The target is a DUF488 domain-containing protein from Anaerolineae, or possibly one domain of it. Its site is a largely helical surface, bordered by a strand and loops, that mixes charged and aromatic side chains. The binder is a 119-residue nanobody, numbered straight along its chain rather than by an antibody scheme.

Target sequence: MTDTKQHLCRVGTARIDYRGHAGQRVLNTTIKSGTGLGAVFAPTWKLVMASKQGKLSWQAYIEEYTALMRQRYADNPAAFLEALNSDELIVCCYCRDTHATTKHCHRYILVEILEKIAVHHGNGFEYIGEIHNRR

Starting binder: QVQLQESGGGLVQAGGSLRLSCAASGSISDALRVGWYRQAPGKLRELVAAIYGSGGTAYADSVKGRFTISRDNAKNTVYLQMNSLKAEDTAVYYCNARLLTSSGAENYWGQGTQVTVSS

Computed backbone of the complex, before any changes:
């Protein structure tokens, strides 16, 4: 390879109760309880409440969350690059319902956003799927 | 369970064009993202282009301005228009779809189609 894609970030999604393993960075990306780096990726309380109250279609939710992340990236790209500097990054949020017809979970949108940013910076990116706790 | 089938590969002279198609056996209108990857012998598979559920796109720097990804949800088909082809574009091209299932998001891959660019 002529470019030094010096880092591959393997990204997974998980429910908030995921505990993680050594070598993983696990981020709580919820507005309710996210802190530190995870909080950078949390939706606003207004967006969460509008979604819960049925005031947003799924497409409108995608657009609003994506616009929020675009603004936060513009304001602080270093936070996004720090997340992508992980070897394995697991982004967590609450799982609403796997049988429901609406699945308003920002963690899947966040994967898209992180992939776009990684490509923009010439970094490697692999989505490794939904991760579950193992015992 | 969605199956993906690529077509449109082949041999083309440098400077030429090809259009790849990826037909899905089921709906991909709700896909979190669809895209094209490529792999040349001895190299890692790399993203070429993607369309996300948000409507945004991503392109590898090496193909920007030359390749265009598009989709037709009614036909469950993803396209890659490849213009101004170069020898370094020679690879097997794979279609990928990321779909949300009851167990979370899953990747689905096609079997690949060969593109060979001659000088």
């Amino acid at each position: 390879m002529t470019d030094t894609k010096q880092h591959l970030c393997r990204v997974g999604t998980a429910r908030i109760d995921y505990r993680g393993h050594a070598g993983q960075r696990v981020l709580n990306t919820t507005i309710k309880s996210g802190t530190g780096l995870g909080a950078v990726f949390a939706p606003t309380w207004k967006l969460v409440m509008a979604s819960k109250q049925g005031k947003l279609s799924w497409q409108a939710y995608i657009e609003e969350y994506t616009a929020l992340m675009r603004q936060r990236y513009a304001d602080n790209p270093a936070a996004f690059l720090e997340a992508l500097n992980s070897d394995e990054l697991i982004v967590c949020c609450y799982c609403r319902d796997t049988h429901a017809t609406t699945k308003h979970c920002h963690r899947y949108i966040l994967v898209e956003i992180l992939e776009k940013i990684a490509v923009h910076h010439g970094n490697g990116f692999e989505y490794i799927g939904e991760i579950h706790n193992r015992r | 369970q969605v199956q993906l089938q690529e077509s449109g590969g082949g041999l083309v002279q440098a400077g030429g064009s090809l259009r790849l198609s990826c037909a899905a056996s089921g709906s991909i209108s709700d896909a979190l993202r669809v895209g094209w990857y490529r792999q040349a012998p001895g190299k890692l598979r790399e993203l070429v282009a993607a369309i996300y559920g948000s409507g945004g796109t991503a392109y590898a720097d090496s193909v920007k301005g030359r390749f265009t990804i598009s989709r037709d949800n009614a036909k469950n088909t993803v396209y890659l228009q490849m213009n101004s082809l170069k020898a370094e574009d020679t690879a097997v091209y794979y279609c990928n779809a990321r779909l949300l299932t009851s167990s979370g998001a899953e990747n689905y891959w096609g079997q690949g189609t060969q593109v060979t660019v001659s000088s």

All structures and outcomes here are computed, with each mutation's effect inferred from a prediction of the interface rather than measured. Each round mutates a binder residue in the running best, initially the starting design, and is compared with that design.

Q: The binder's Tyr52, in CDR2, rests against the target's Glu112 and Lys116 and hydrogen-bonds to Glu115. Is lysine in place of Tyr52 expected to increase affinity?

A: No; a decrease is expected, and the starting design stays. The placement becomes uncertain. Lysine could pair with the glutamates, but may be repelled by the target's Lys116.

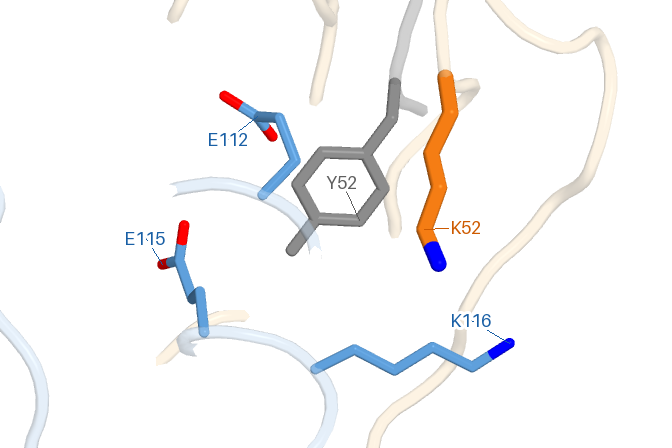
Lysine in place of Tyr52 near Glu112, Glu115 and Lys116, with the old side chain gray, the new one orange and target residues blue. These views use one predicted model apiece and draw its polar contacts as dashes; the text follows the consensus of the predictions, so the two can differ.

Q: Ala105, in CDR3, sits against the target's Tyr108 and Tyr127. Does tryptophan in place of Ala105 cost us anything in binding?

A: Yes, some predicted binding is lost, so alanine stays. No reliable pose emerges, perhaps because a space that suits a methyl group cannot hold two fused rings.

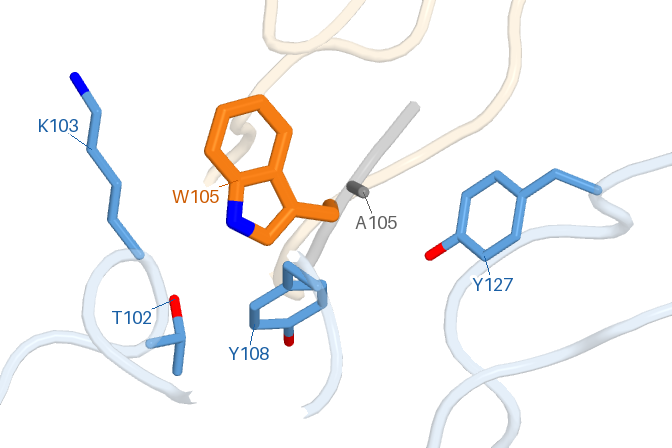
Tryptophan in place of Ala105, with the target's Tyr108 and Tyr127.

Q: Arg98, in CDR3, forms a salt bridge with the target's Glu115 and leans on Tyr127. Does glutamine in place of Arg98 impair binding?

A: Yes, modelled binding is impaired, and arginine is kept. The docking is doubtful. Glutamine is shorter and neutral, so it cannot reproduce the salt bridge.

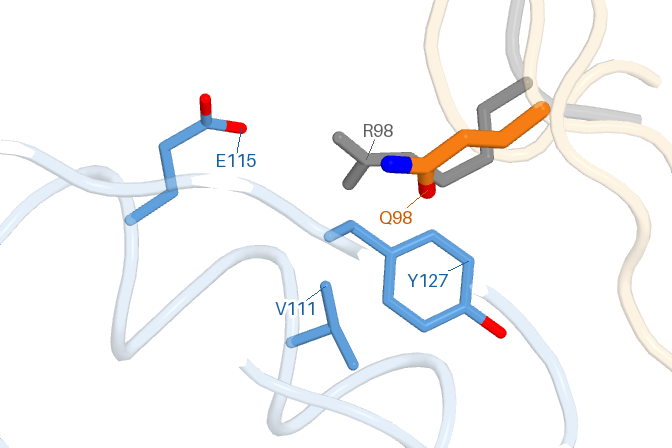
Glutamine in place of Arg98, with the target's Glu115 and Tyr127.

Q: Arg33, in CDR1, also pairs with the target's Glu115. Should tyrosine in place of Arg33 raise affinity?

A: No; the prediction is a decrease, and the mutation is dropped. The complex is poorly defined, plausibly because an acidic patch loses a positive partner.

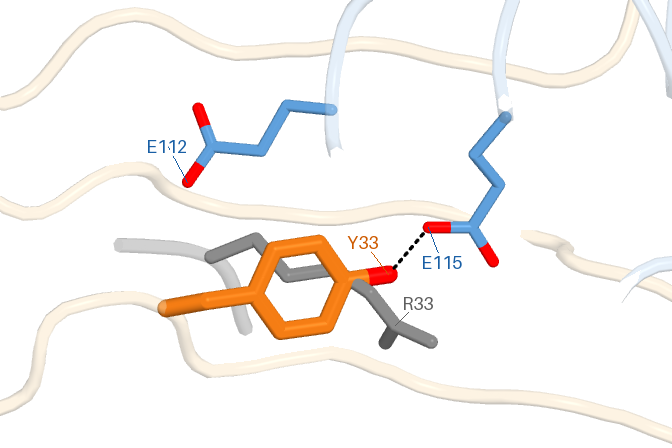
Tyrosine in place of Arg33, with the target's Glu112 and Glu115.

Q: Tyr52 still touches the target's Glu112, Glu115 and Lys116. Is there a binding cost to asparagine in place of Tyr52?

A: No, it is predicted to gain binding and becomes the running best. Asn52 makes no consistent target contact, so its own contacts do not explain the gain. A small, neutral residue may let the binder settle differently: Arg33 and Arg98 now each reach both Glu112 and Glu115.

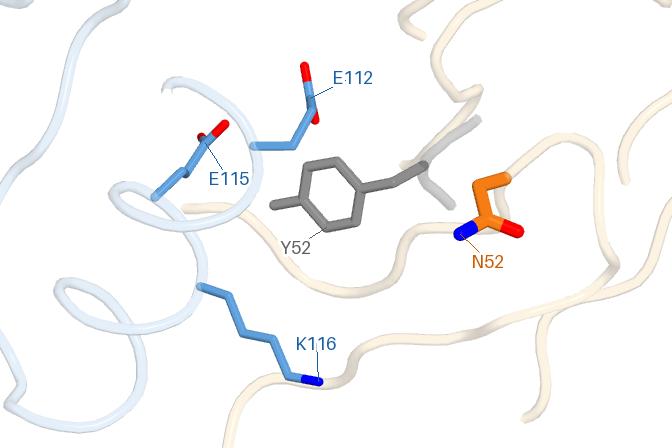
Asparagine in place of Tyr52, with the target's Glu112, Glu115 and Lys116.

Q: Gly104, in CDR3, only grazes the target's Tyr108 and Glu130. Does glutamine in place of Gly104 weaken binding?

A: Yes, computed binding weakens, and the Asn52 design stands. The pose is no longer dependable. Glycine permits backbone turns that other residues resist, and this loop may need one.

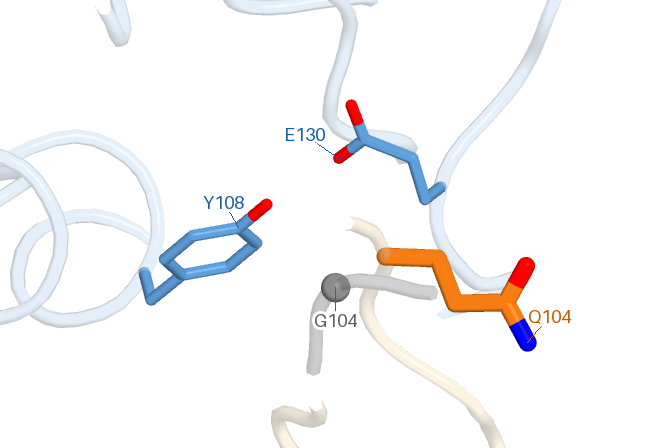
Glutamine in place of Gly104, with the target's Tyr108 and Glu130.

Q: At the same spot beside the target's Tyr108 and Glu130, is leucine in place of Gly104 expected to increase affinity?

A: No; a large decrease is expected, and leucine is discarded. No convincing complex forms. Its branched, greasy side chain may both crowd the loop and suit Glu130 poorly.

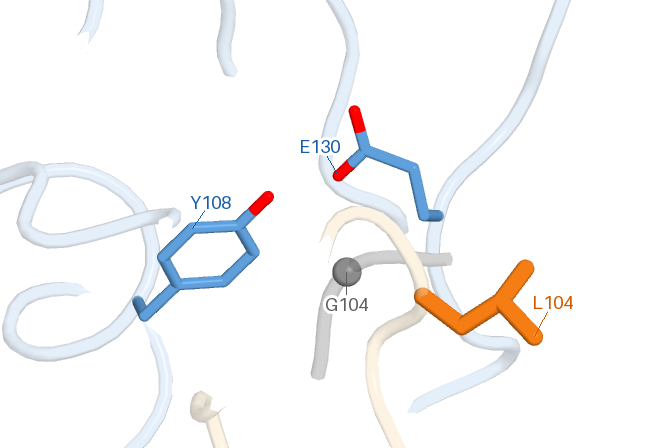
Leucine in place of Gly104, overlaid on the earlier pose, with the target's Tyr108 and Glu130.

Q: Does asparagine in place of Gly104, again by the target's Tyr108 and Glu130, cost us binding?

A: Yes, predicted binding falls, and glycine remains. The placement is again unsure. Asparagine often tolerates glycine-like turns, so lack of room may matter as well as backbone shape.

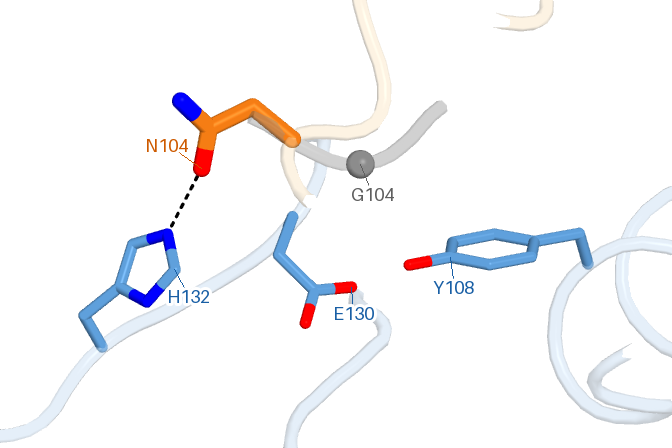
Asparagine in place of Gly104, with the target's Tyr108, Glu130 and His132.

Q: In the running best, Arg33 lies against the target's Glu112 and forms salt bridges with it and Glu115. Does tyrosine in place of Arg33 impair binding in this setting?

A: Yes, predicted binding is severely impaired, so nothing changes. The model finds no trustworthy pose. The penalty exceeds the earlier one, perhaps because two salt bridges are now at stake.

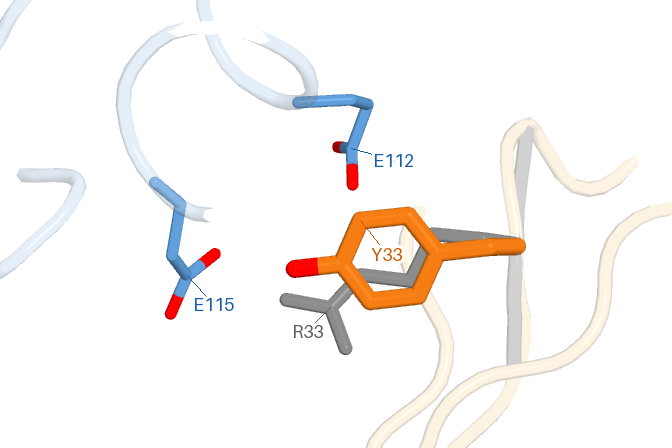
Tyrosine in place of Arg33, superimposed on the earlier pose, with the target's Glu112 and Glu115.

Q: Facing those same two glutamates, should glutamine in place of Arg33 raise affinity?

A: No; a steep drop is predicted, and it is set aside. The docking is unresolved. Glutamine can donate hydrogen bonds, but these apparently cannot substitute for a positive charge.

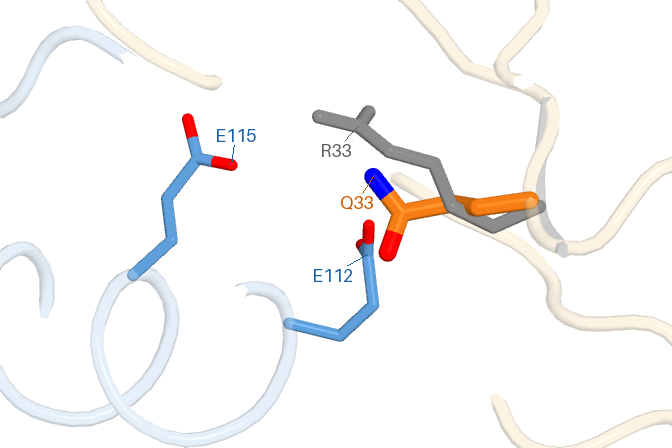
Glutamine in place of Arg33, shown on the earlier pose, with the target's Glu112 and Glu115.

Q: Arg98 now bridges the target's Glu112 and Glu115 while resting on Tyr127. Does lysine in place of Arg98 cost anything?

A: Yes, much of the modelled binding is lost, and Arg98 stays. The pose becomes unreliable although the charge is preserved. Arginine's broad, flat guanidinium group probably spans two carboxylates better than lysine's single amine can.

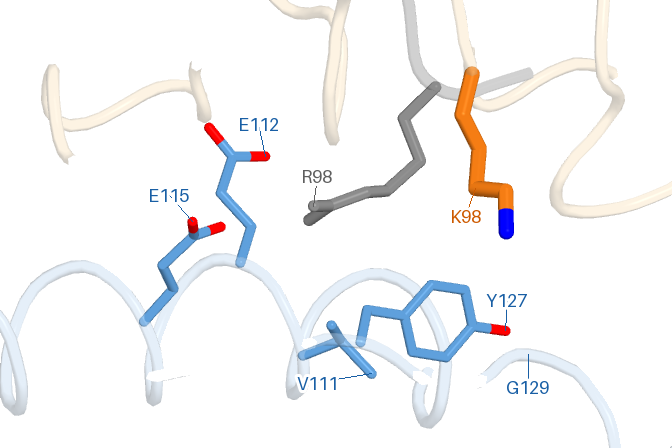
Lysine in place of Arg98, with the target's Glu112, Glu115 and Tyr127.

Q: Ser54, in CDR2, touches and hydrogen-bonds to the target's Gln59. Does aspartate in place of Ser54 impair binding?

A: Yes, computed binding suffers, and serine is retained. No firm pose results. In this arrangement, aspartate may disturb the hydrogen bond and bring negative charge near the target's Glu63.

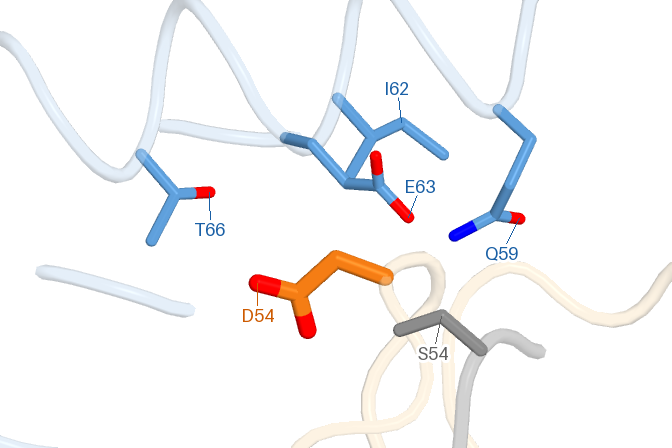
Aspartate in place of Ser54, overlaid on the earlier pose, with the target's Gln59, Ile62, Glu63 and Thr66.

Q: Ala58, in CDR2, nestles against the target's Lys116. Is lysine in place of Ala58 expected to increase affinity?

A: No; a large decrease is expected, so it is not adopted. The binder has no clear placement. Crowding and repulsion between the two lysines are both plausible causes.

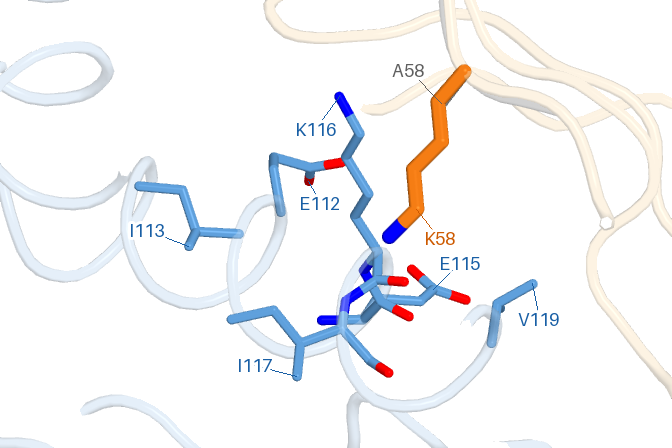
Lysine in place of Ala58, set on the earlier pose, with the target's Glu115, Lys116 and Val119.

Q: Does glycine in place of Arg98, the partner of the target's Glu112, Glu115 and Tyr127, cost us binding?

A: Yes, the predicted loss is large, and the running best is unchanged. The complex is ill-defined. Removing the side chain takes away both salt bridges and the aromatic contact, which likely explains it.

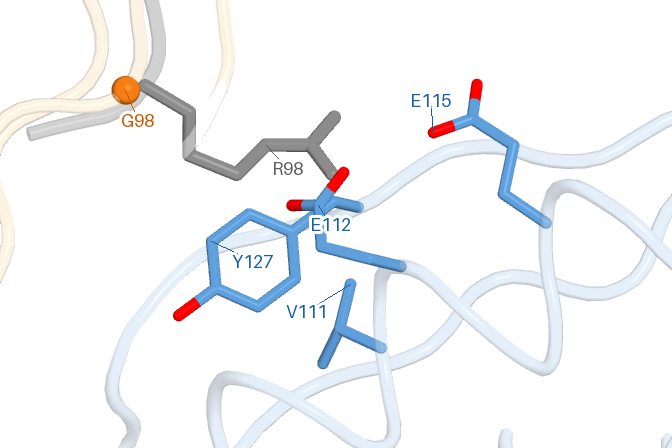
Glycine in place of Arg98, superimposed on the earlier pose, with the target's Glu112, Glu115 and Tyr127.

Q: Gly53, in CDR2, has no regular contact with the target. Does alanine in place of Gly53 impair binding?

A: No, it improves predicted binding and joins Asn52 in the running best. Ala53 just brushes the target's Gln59. That seems too little to explain the gain, and the methyl group may instead help by steadying the loop.

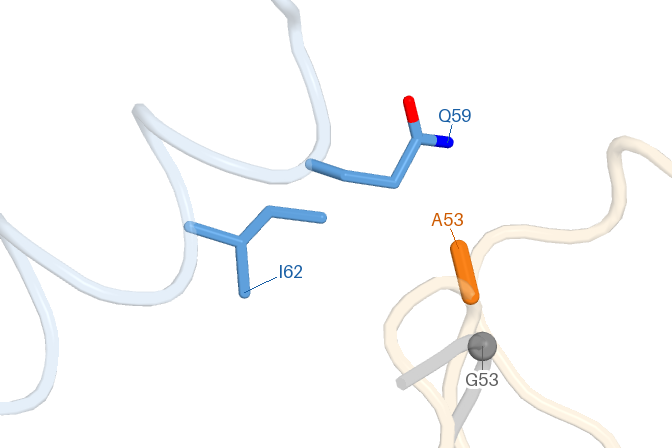
Alanine in place of Gly53, with the target's Gln59 and Ile62.

Q: Arg33 now rests on the target's Glu112 and keeps its salt bridge to Glu115. Should tryptophan in place of Arg33 raise affinity?

A: No; a sharp decrease is predicted, and tryptophan is rejected. No credible pose appears. Like tyrosine and glutamine, it is uncharged, and extra surface apparently does not compensate.

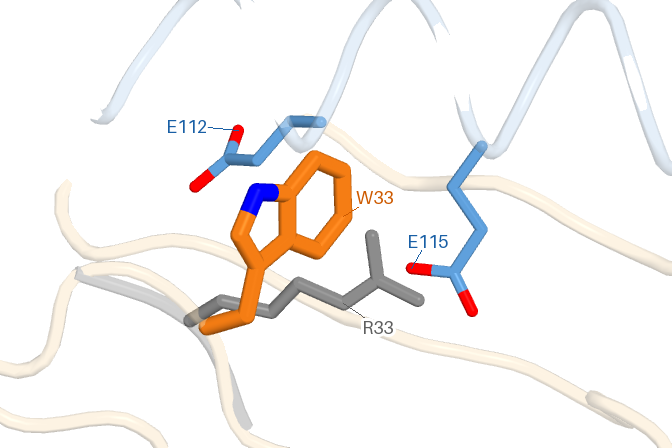
Tryptophan in place of Arg33, shown on the earlier pose, with the target's Glu112 and Glu115.

Q: With the same contacts to the target's Glu112 and Glu115 at stake, does lysine in place of Arg33 cost anything?

A: No, it gains modelled binding and is carried forward. Lys33 preserves both contacts, suggesting that positive charge is the requirement here. Elsewhere, the backbones of the binder's Ala53 and Thr57 gain hydrogen bonds to the target's Gln59 and Lys116, respectively, and Ala53 meets Ile62. The binder's Leu44, Asn52 and Ser54 lose contacts with Gln6, Glu112 and Ile62, respectively. The benefit may come from this reseating of CDR2.

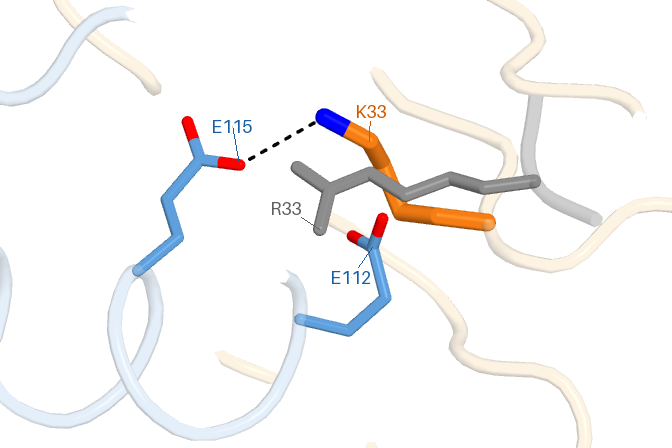
Lysine in place of Arg33, with the target's Glu112 and Glu115.

Q: Ser54 now only skims the target's Gln59, Ile62, Glu63 and Thr66. Does aspartate in place of Ser54 impair binding here?

A: No, predicted binding improves, and the mutation is kept. Asp54 forms a salt bridge with the target's Arg70, while the binder's Ser102 gains contact with Thr101. The same mutation fared worse before Ala53 and Lys33 were present, so one or both may have brought Arg70 within reach.

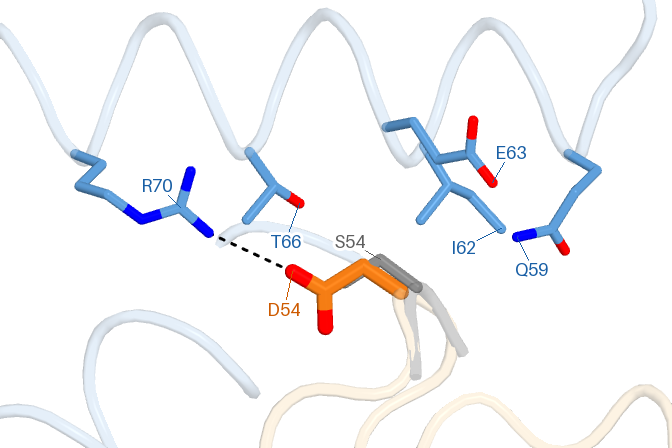
Aspartate in place of Ser54, with the target's Gln59, Glu63 and Arg70.

The best design overall carries Lys33, Asn52, Ala53 and Asp54. It is predicted to bind far better than the start, with a confidently modelled interface.

Final binder: QVQLQESGGGLVQAGGSLRLSCAASGSISDALKVGWYRQAPGKLRELVAAINADGGTAYADSVKGRFTISRDNAKNTVYLQMNSLKAEDTAVYYCNARLLTSSGAENYWGQGTQVTVSS

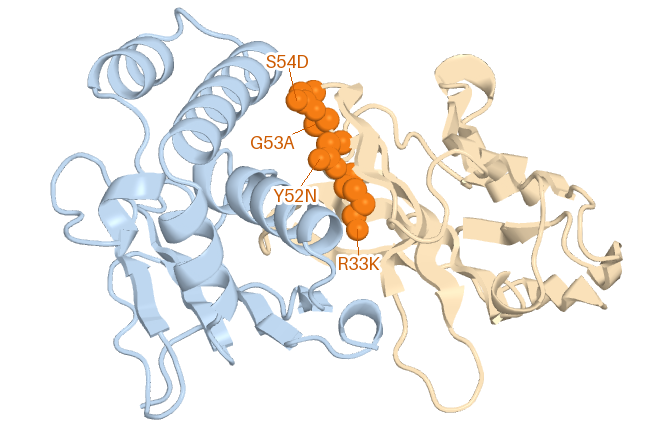
The final complex, with the target pale blue, the binder pale orange and side chains that differ from the start as orange spheres.

The predictions favor positive charge facing the target's Glu112 and Glu115: arginine specifically at binder position 98, and lysine or, less favorably, arginine at 33. In CDR2 they favor asparagine at 52, alanine at 53 and, once Ala53 and Lys33 are present, aspartate at 54 to meet the target's Arg70. Small residues suit binder positions 58, 104 and 105.

Other modelled contacts go untested. The binder's Tyr37 hydrogen-bonds to Glu115, Leu32 and Leu47 cover Glu112 and Val119, and Leu100 lies against the target's Trp58, Tyr108 and the loop from Thr102 to His104.

The predictions argue against neutral residues at binder positions 33 and 98, lysine at 52 or 58 beside the target's Lys116, and added bulk at 104 or 105.